Q: The target is a hemerythrin-like domain-containing protein from Rhodospirillales: MEFGDQFKASWKDSFIVGDSEIDAQHRAFFDEIMAVAQALDRGEGREAVIAFYRVFYGALRVHFRDEEAMLARVAFPDIEEHHAEHQALLASVAAVEGMLLTGEGVDQWRFVVKRLFVALVEHIAGTDMRYKAHLRDFRRKLSPCPERLRRIP
The starting design is a 71-residue minibinder: SDEEERAYRRYERQLARIFSADASDAERRANRELLRRMLDEILDNDSRFVAFLRVLNKLLNDPRFSRFLRR

Co-folded model of the target and the binder:
Amino acid sequence: MEFGDQFKASWKDSFIVGDSEIDAQHRAFFDEIMAVAQALDRGEGREAVIAFYRVFYGALRVHFRDEEAMLARVAFPDIEEHHAEHQALLASVAAVEGMLLTGEGVDQWRFVVKRLFVALVEHIAGTDMRYKAHLRDFRRKLSPCPERLRRIP
Amino acid sequence: SDEEERAYRRYERQLARIFSADASDAERRANRELLRRMLDEILDNDSRFVAFLRVLNKLLNDPRFSRFLRR
Repeated sequence: MEFGDQFKASWKDSFIVGDSEIDAQHRAFFDEIMAVAQALDRGEGREAVIAFYRVFYGALRVHFRDEEAMLARVAFPDIEEHHAEHQALLASVAAVEGMLLTGEGVDQWRFVVKRLFVALVEHIAGTDMRYKAHLRDFRRKLSPCPERLRRIP
Repeated sequence: SDEEERAYRRYERQLARIFSADASDAERRANRELLRRMLDEILDNDSRFVAFLRVLNKLLNDPRFSRFLRR
């Protein structure tokens, strides 16, 4: 089985946290990880992973900023802990750059892609699912009454 | 491989528990630690990585499991 085929899994609504912009960003990250894995299968090398890493790291910082702003708007009670977890994850992803500068060979590049995949899964499944119930409850408080809050889409 | 199939069965049980919707706070903390250990294991072993992806894909595509994640 090719390395990229290992990432050939459909993204499901099951990872949906309940904010459309955040959920779209999560999907985009998995799509990009699958794309770089497939590039490695085609024989693209270090340059493809470095280009991907730089875009991914920048996008992750923006994503965490957007996610924390959303959590503030809905008064998520554990936002300070969530922020600390974001900073720890950014630090671990930043450490990957050293591996790109010193590593060689396709096994090293696959390991980098795996490490980024693992970081994303831990973030979504380990951290973000905790606010899913809060978002659902927040929307219920806004929705149970007036039509004016849920205008026809 | 035999290692991949043993890992697949173990990860299937473990991930199903992690994505359970009715966990207490103590169970949620234990499940996060379990997830972290699984993620550490798969970084160093291709057979375990493939097993993890197979389980994750199965669980996310299963309509019954999807209900647990949406609560």
Where do they meet?

A: The binder's second and third helices lie against a hydrophobic patch that includes target Phe15, Phe117, Val118 and Ala125, bordered by charged Glu85, Lys114 and Glu122. Every structure and binding verdict here comes from computation, with nothing measured. Each swap alters the binder's best version so far, the parent sequence.

Q: How does p.Leu56Trp, in helix 3, affect complex formation?

A: It is predicted to be favoured, and the swap is kept. Leucine reaches only target Phe15, while tryptophan adds Val121 and Ala125. The larger ring probably covers more hydrophobic surface.

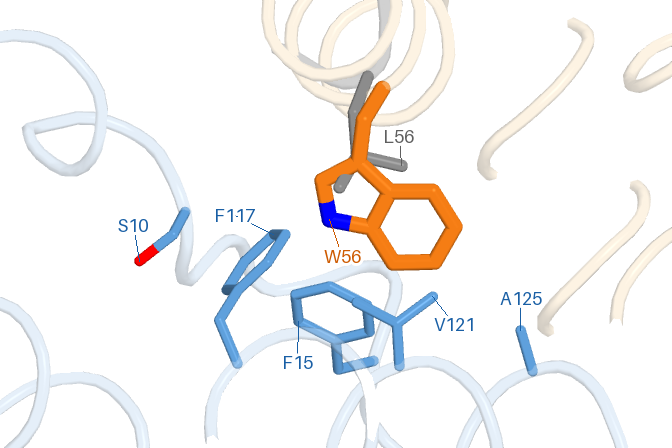
The p.Leu56Trp swap near target Phe15, Val121 and Ala125, with the old side chain gray, the new one orange and target residues blue. The close-ups each come from a single predicted structure, whose polar contacts are dashed; the discussion ignores those that don't recur across predictions.

Q: Do p.Arg32Ala and p.Asn57Leu together weaken predicted binding?

A: Yes, greatly, so both are dropped. In the parent, Arg32 forms salt bridges with target Glu81 and Glu85, and Asn57 touches target Ala9. The mutant cannot be placed reliably, and the two effects cannot be separated here.

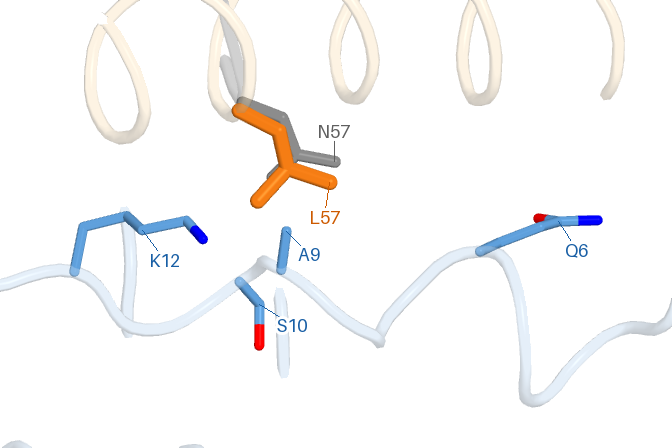
The p.Asn57Leu swap, overlaid on the parent's pose, near target Gln6 and Ala9.

Q: Any binding benefit from p.Leu69Phe, in helix 4?

A: Neither benefit nor harm is predicted, so leucine stays. Both residues touch target Met129 and make a backbone hydrogen bond to Lys132. The ring adds target Ser14, but binder Trp56 loses target Ala125.

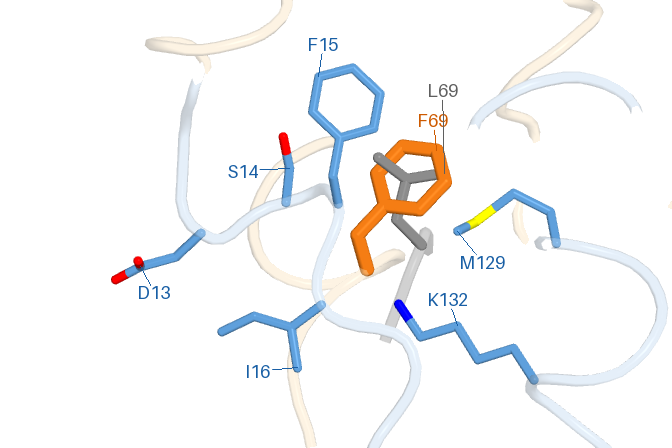
The p.Leu69Phe swap near target Ser14, Met129 and Lys132.

Q: How should p.Arg36Glu with p.Leu43Ile, both in helix 2, rank against the parent?

A: Below it in predicted binding, and neither is kept. Arg36's salt bridge with target Glu122 gives way to two neighbouring negative charges, a likely penalty. Position 43 also loses target Val118.

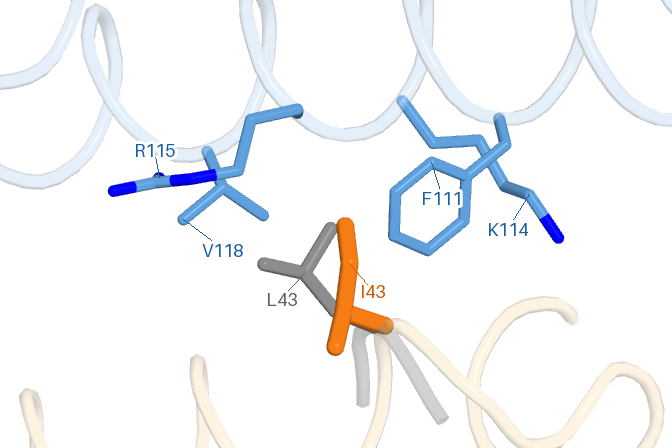
The p.Leu43Ile swap near target Phe111, Lys114, Arg115 and Val118.

Q: What do p.Arg32Gln and p.Leu60Ile mean for target engagement?

A: Stronger engagement is predicted, and both join the parent sequence. Gln32 hydrogen-bonds to target Glu85 without placing a positive charge beside target Arg130. Binder Arg29 now pairs with target Asp78 and Glu81, though it too lies near Arg130. Ile60 adds target Ser10 and Trp11 but loses a backbone bond to Ser14.

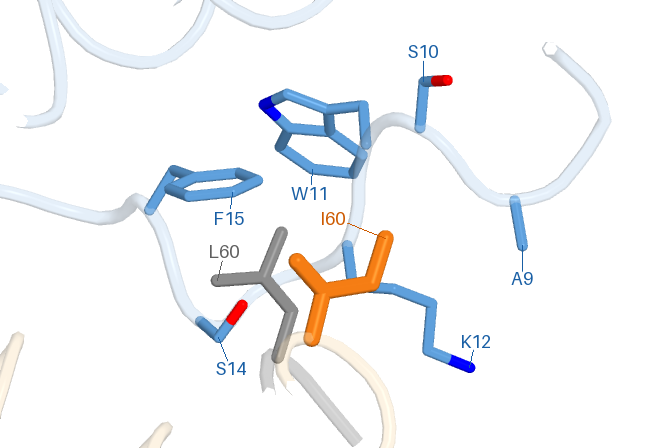
The p.Leu60Ile swap near target Ser10, Trp11, Lys12 and Phe15.

Q: What does the reversal, p.Ile60Leu, do to complex formation?

A: It is predicted to leave it about the same, so isoleucine stays. Leucine keeps only target Lys12 and Phe15, and binder Asn57 loses its hydrogen bond to the backbone of target Gln6. This suggests Gln32 supplied the previous gain.

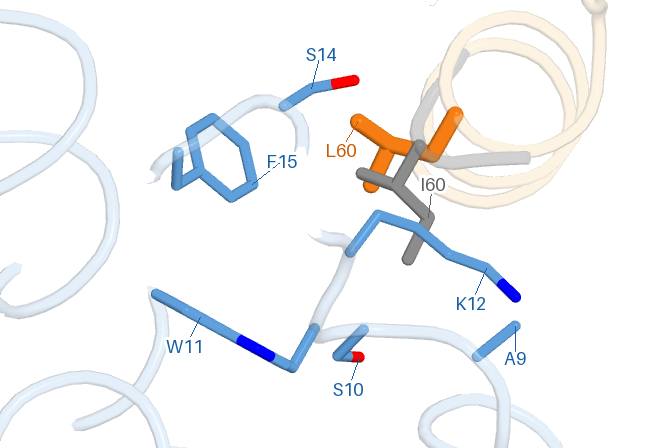
The p.Ile60Leu swap near target Trp11, Lys12 and Phe15.

Q: Does p.Leu43Ile alone weaken predicted binding?

A: No, it looks unaffected, and the parent stands. Isoleucine loses target Val118 but retains Phe111, Lys114 and Arg115. That points to Glu36 as the earlier liability, although the parent has since changed.

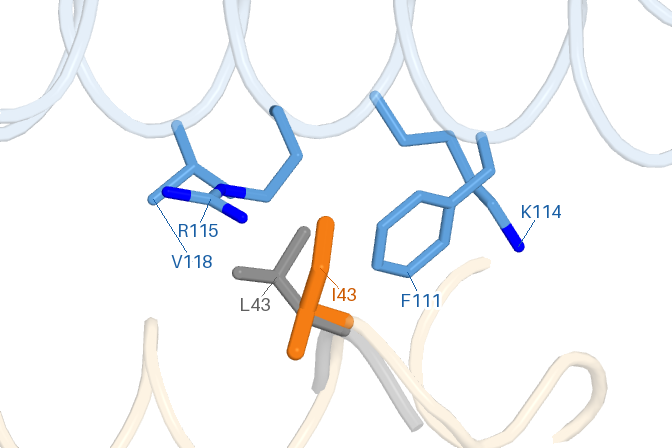
The p.Leu43Ile swap beside target Phe111, Lys114, Arg115 and Val118.

Q: Any binding benefit from p.Asn57Leu alone?

A: None. It is a large predicted liability and is discarded. Asn57 touches target Ala9 and bonds to the Gln6 backbone, whereas leucine finds no lasting partner. The binder shifts, and its Phe49 loses target Phe7. Since that hydrogen bond vanished harmlessly with p.Ile60Leu, leucine's bulk or greasiness may matter too.

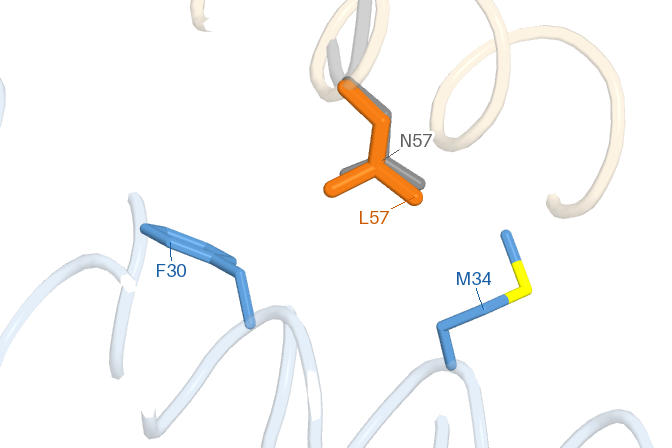
The p.Asn57Leu swap, with the old binder overlaid on the new pose, near target Phe30 and Met34.

Q: Where should p.Gln32Ala rank?

A: Below the parent in predicted binding, so glutamine stays. Alanine cannot hydrogen-bond to target Glu85 and only grazes Gly126 and Arg130. Binder Arg29 also loses target Asp78. A longer polar side chain seems to suit this charged rim.

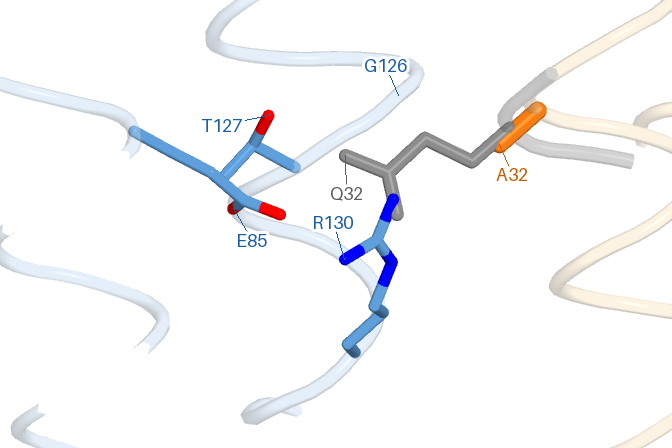
The p.Gln32Ala swap near target Glu85, Gly126 and Arg130.

Q: What follows for engagement from p.Ile60Ser with p.Leu69Tyr?

A: Probably no change, and neither is adopted. Of isoleucine's four target partners, serine keeps only Lys12. Tyr69 adds target Phe15 and Met129, so the effects may cancel, or both may be small.

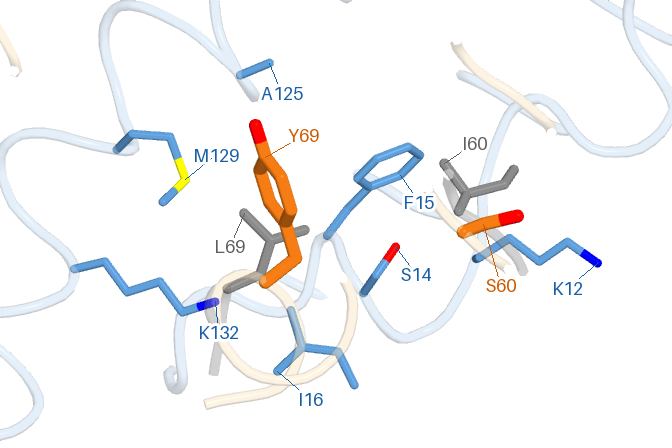
The p.Ile60Ser and p.Leu69Tyr swaps near target Lys12, Phe15 and Met129.

Q: How does p.Phe49Gln, in helix 3, affect complex formation?

A: It is predicted to be strongly disfavoured, so phenylalanine stays. The ring sits against target Phe7, Phe117 and Lys114. Glutamine hydrogen-bonds to Lys114 but leaves both aromatics, apparently a poor trade for hydrophobic burial.

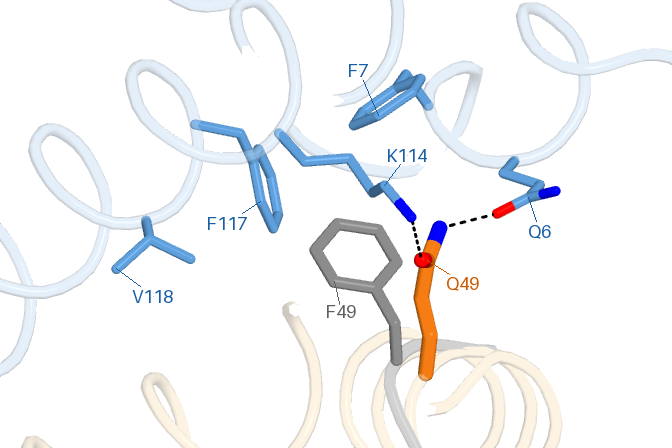
The p.Phe49Gln swap near target Phe7, Lys114 and Phe117.

Q: Do p.Trp56Val and p.Leu69Glu weaken predicted binding?

A: Yes, and both are dropped. The binder sits differently, with Val56 touching target Phe30 and Phe117 in place of Phe15, Val121 and Ala125. Glu69 loses target Ser14 and Lys132. Removing the large ring is a plausible cause, but neither swap is isolated.

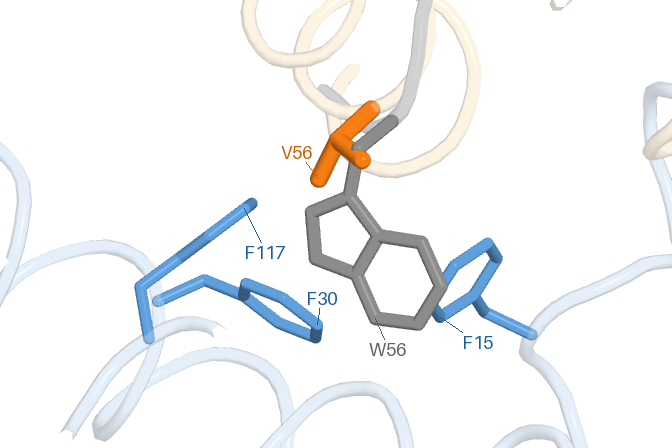
The p.Trp56Val swap, with the old binder overlaid on the new pose, near target Phe15, Phe30 and Phe117.

Q: Any binding benefit from p.Phe65Leu, in helix 4?

A: No benefit and no harm are predicted, so the parent stands. Position 65 lets go of target Ser14 and Phe15, the pose shifts, and binder Trp56 and Asn57 lose hydrogen bonds to the target backbone. The contacts do not explain why this costs so little.

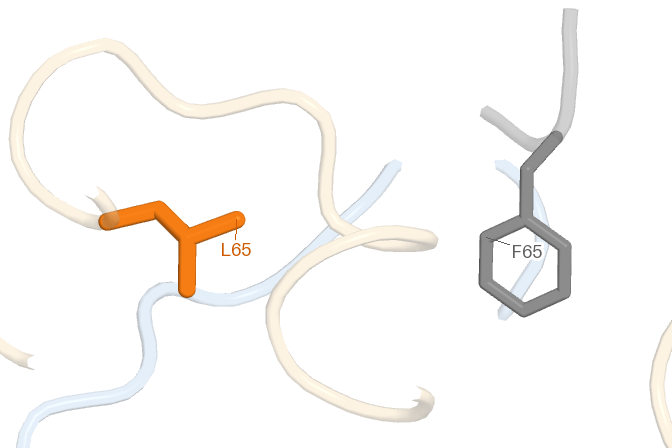
The p.Phe65Leu swap, with the old binder overlaid on the new pose and no target residue close enough to draw.

Q: How should p.Ile60Val rank?

A: Level with the parent in predicted binding, so isoleucine remains. Valine touches only target Ala9, giving up Ser10, Trp11, Lys12 and Phe15. This loop seems undemanding about the side chain at position 60.

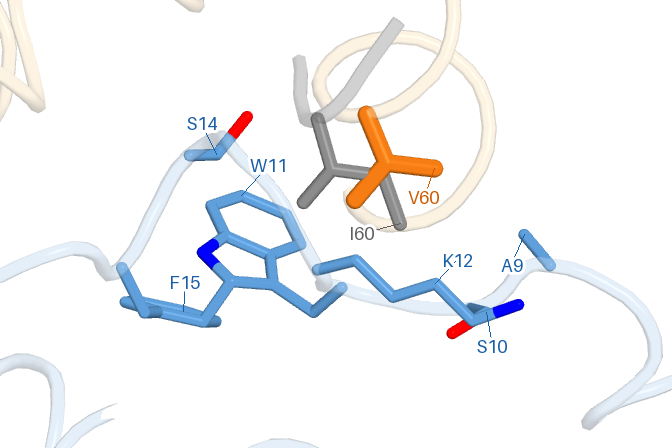
The p.Ile60Val swap near target Ala9, Trp11, Lys12 and Phe15.

Q: What do p.Phe52Tyr and p.Phe68His mean for engagement?

A: Much weaker engagement is predicted, and neither is kept. Phe52 rests against target Phe117, while tyrosine only brushes it and Val121. His68 skims target Met129, where phenylalanine had no stable partner. Binder Arg29 and Arg36 each lose a salt bridge. A hydroxyl may fit the hydrophobic patch poorly, but the histidine could also be responsible.

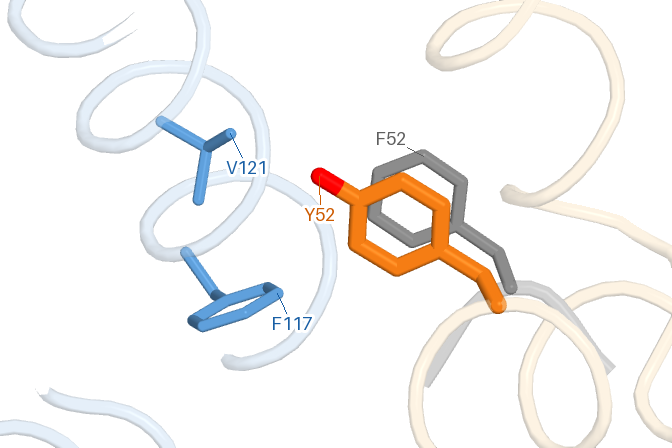
The p.Phe52Tyr swap near target Phe117 and Val121.

Q: How do p.Asp44Gln and p.Leu53Val affect complex formation?

A: It is predicted to be favoured, and both are kept. Asp44 only grazes target Phe111, and glutamine makes no lasting contact. Val53 retains target Phe117 but releases Gln6 and Phe7. Binder Trp56 trades target Phe15 and its bond to Ser10 for Phe117, while binder Asn61 gains hydrogen bonds to the backbone of target Ser10 and Lys12. The smaller valine may let helix 3 settle differently, though neither swap can be credited alone.

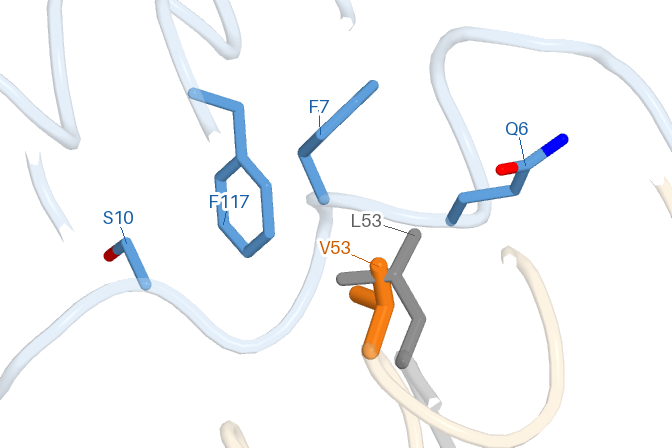
The p.Leu53Val swap near target Gln6, Phe7 and Phe117.

Q: Which design is best overall?

A: That last mutant, carrying p.Arg32Gln, p.Asp44Gln, p.Leu53Val, p.Leu56Trp and p.Leu60Ile. Its interface is confidently modelled, and its predicted binding is far better than the starting design's: SDEEERAYRRYERQLARIFSADASDAERRANQELLRRMLDEILQNDSRFVAFVRVWNKLINDPRFSRFLRR

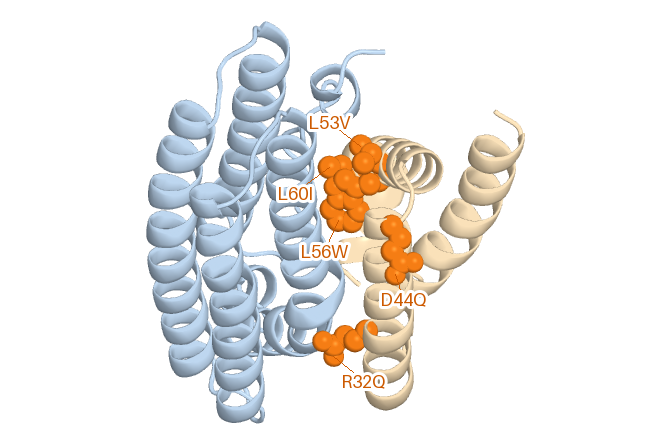
The final complex, with the target pale blue, the binder pale orange and side chains that differ from the start as orange spheres.

Q: What does this target want from a binder?

A: The predictions favour an aromatic centre: binder Phe49 against target Phe7 and Phe117, Trp56 against Val121 and Ala125, and probably Phe52 against Phe117. Around it they favour polar partners: binder Gln32 for target Glu85, Arg36 for target Glu122, and Asn57 beside the backbone of target Gln6. Val53 with Gln44 is favoured as a pair. Positions 43, 60 and 65 tolerate the conservative swaps tried, and 69 accepts an aromatic ring. The predictions argue against glutamine at 49, leucine at 57, alanine at 32 and, less certainly, a negative charge at 36 or a small side chain at 56.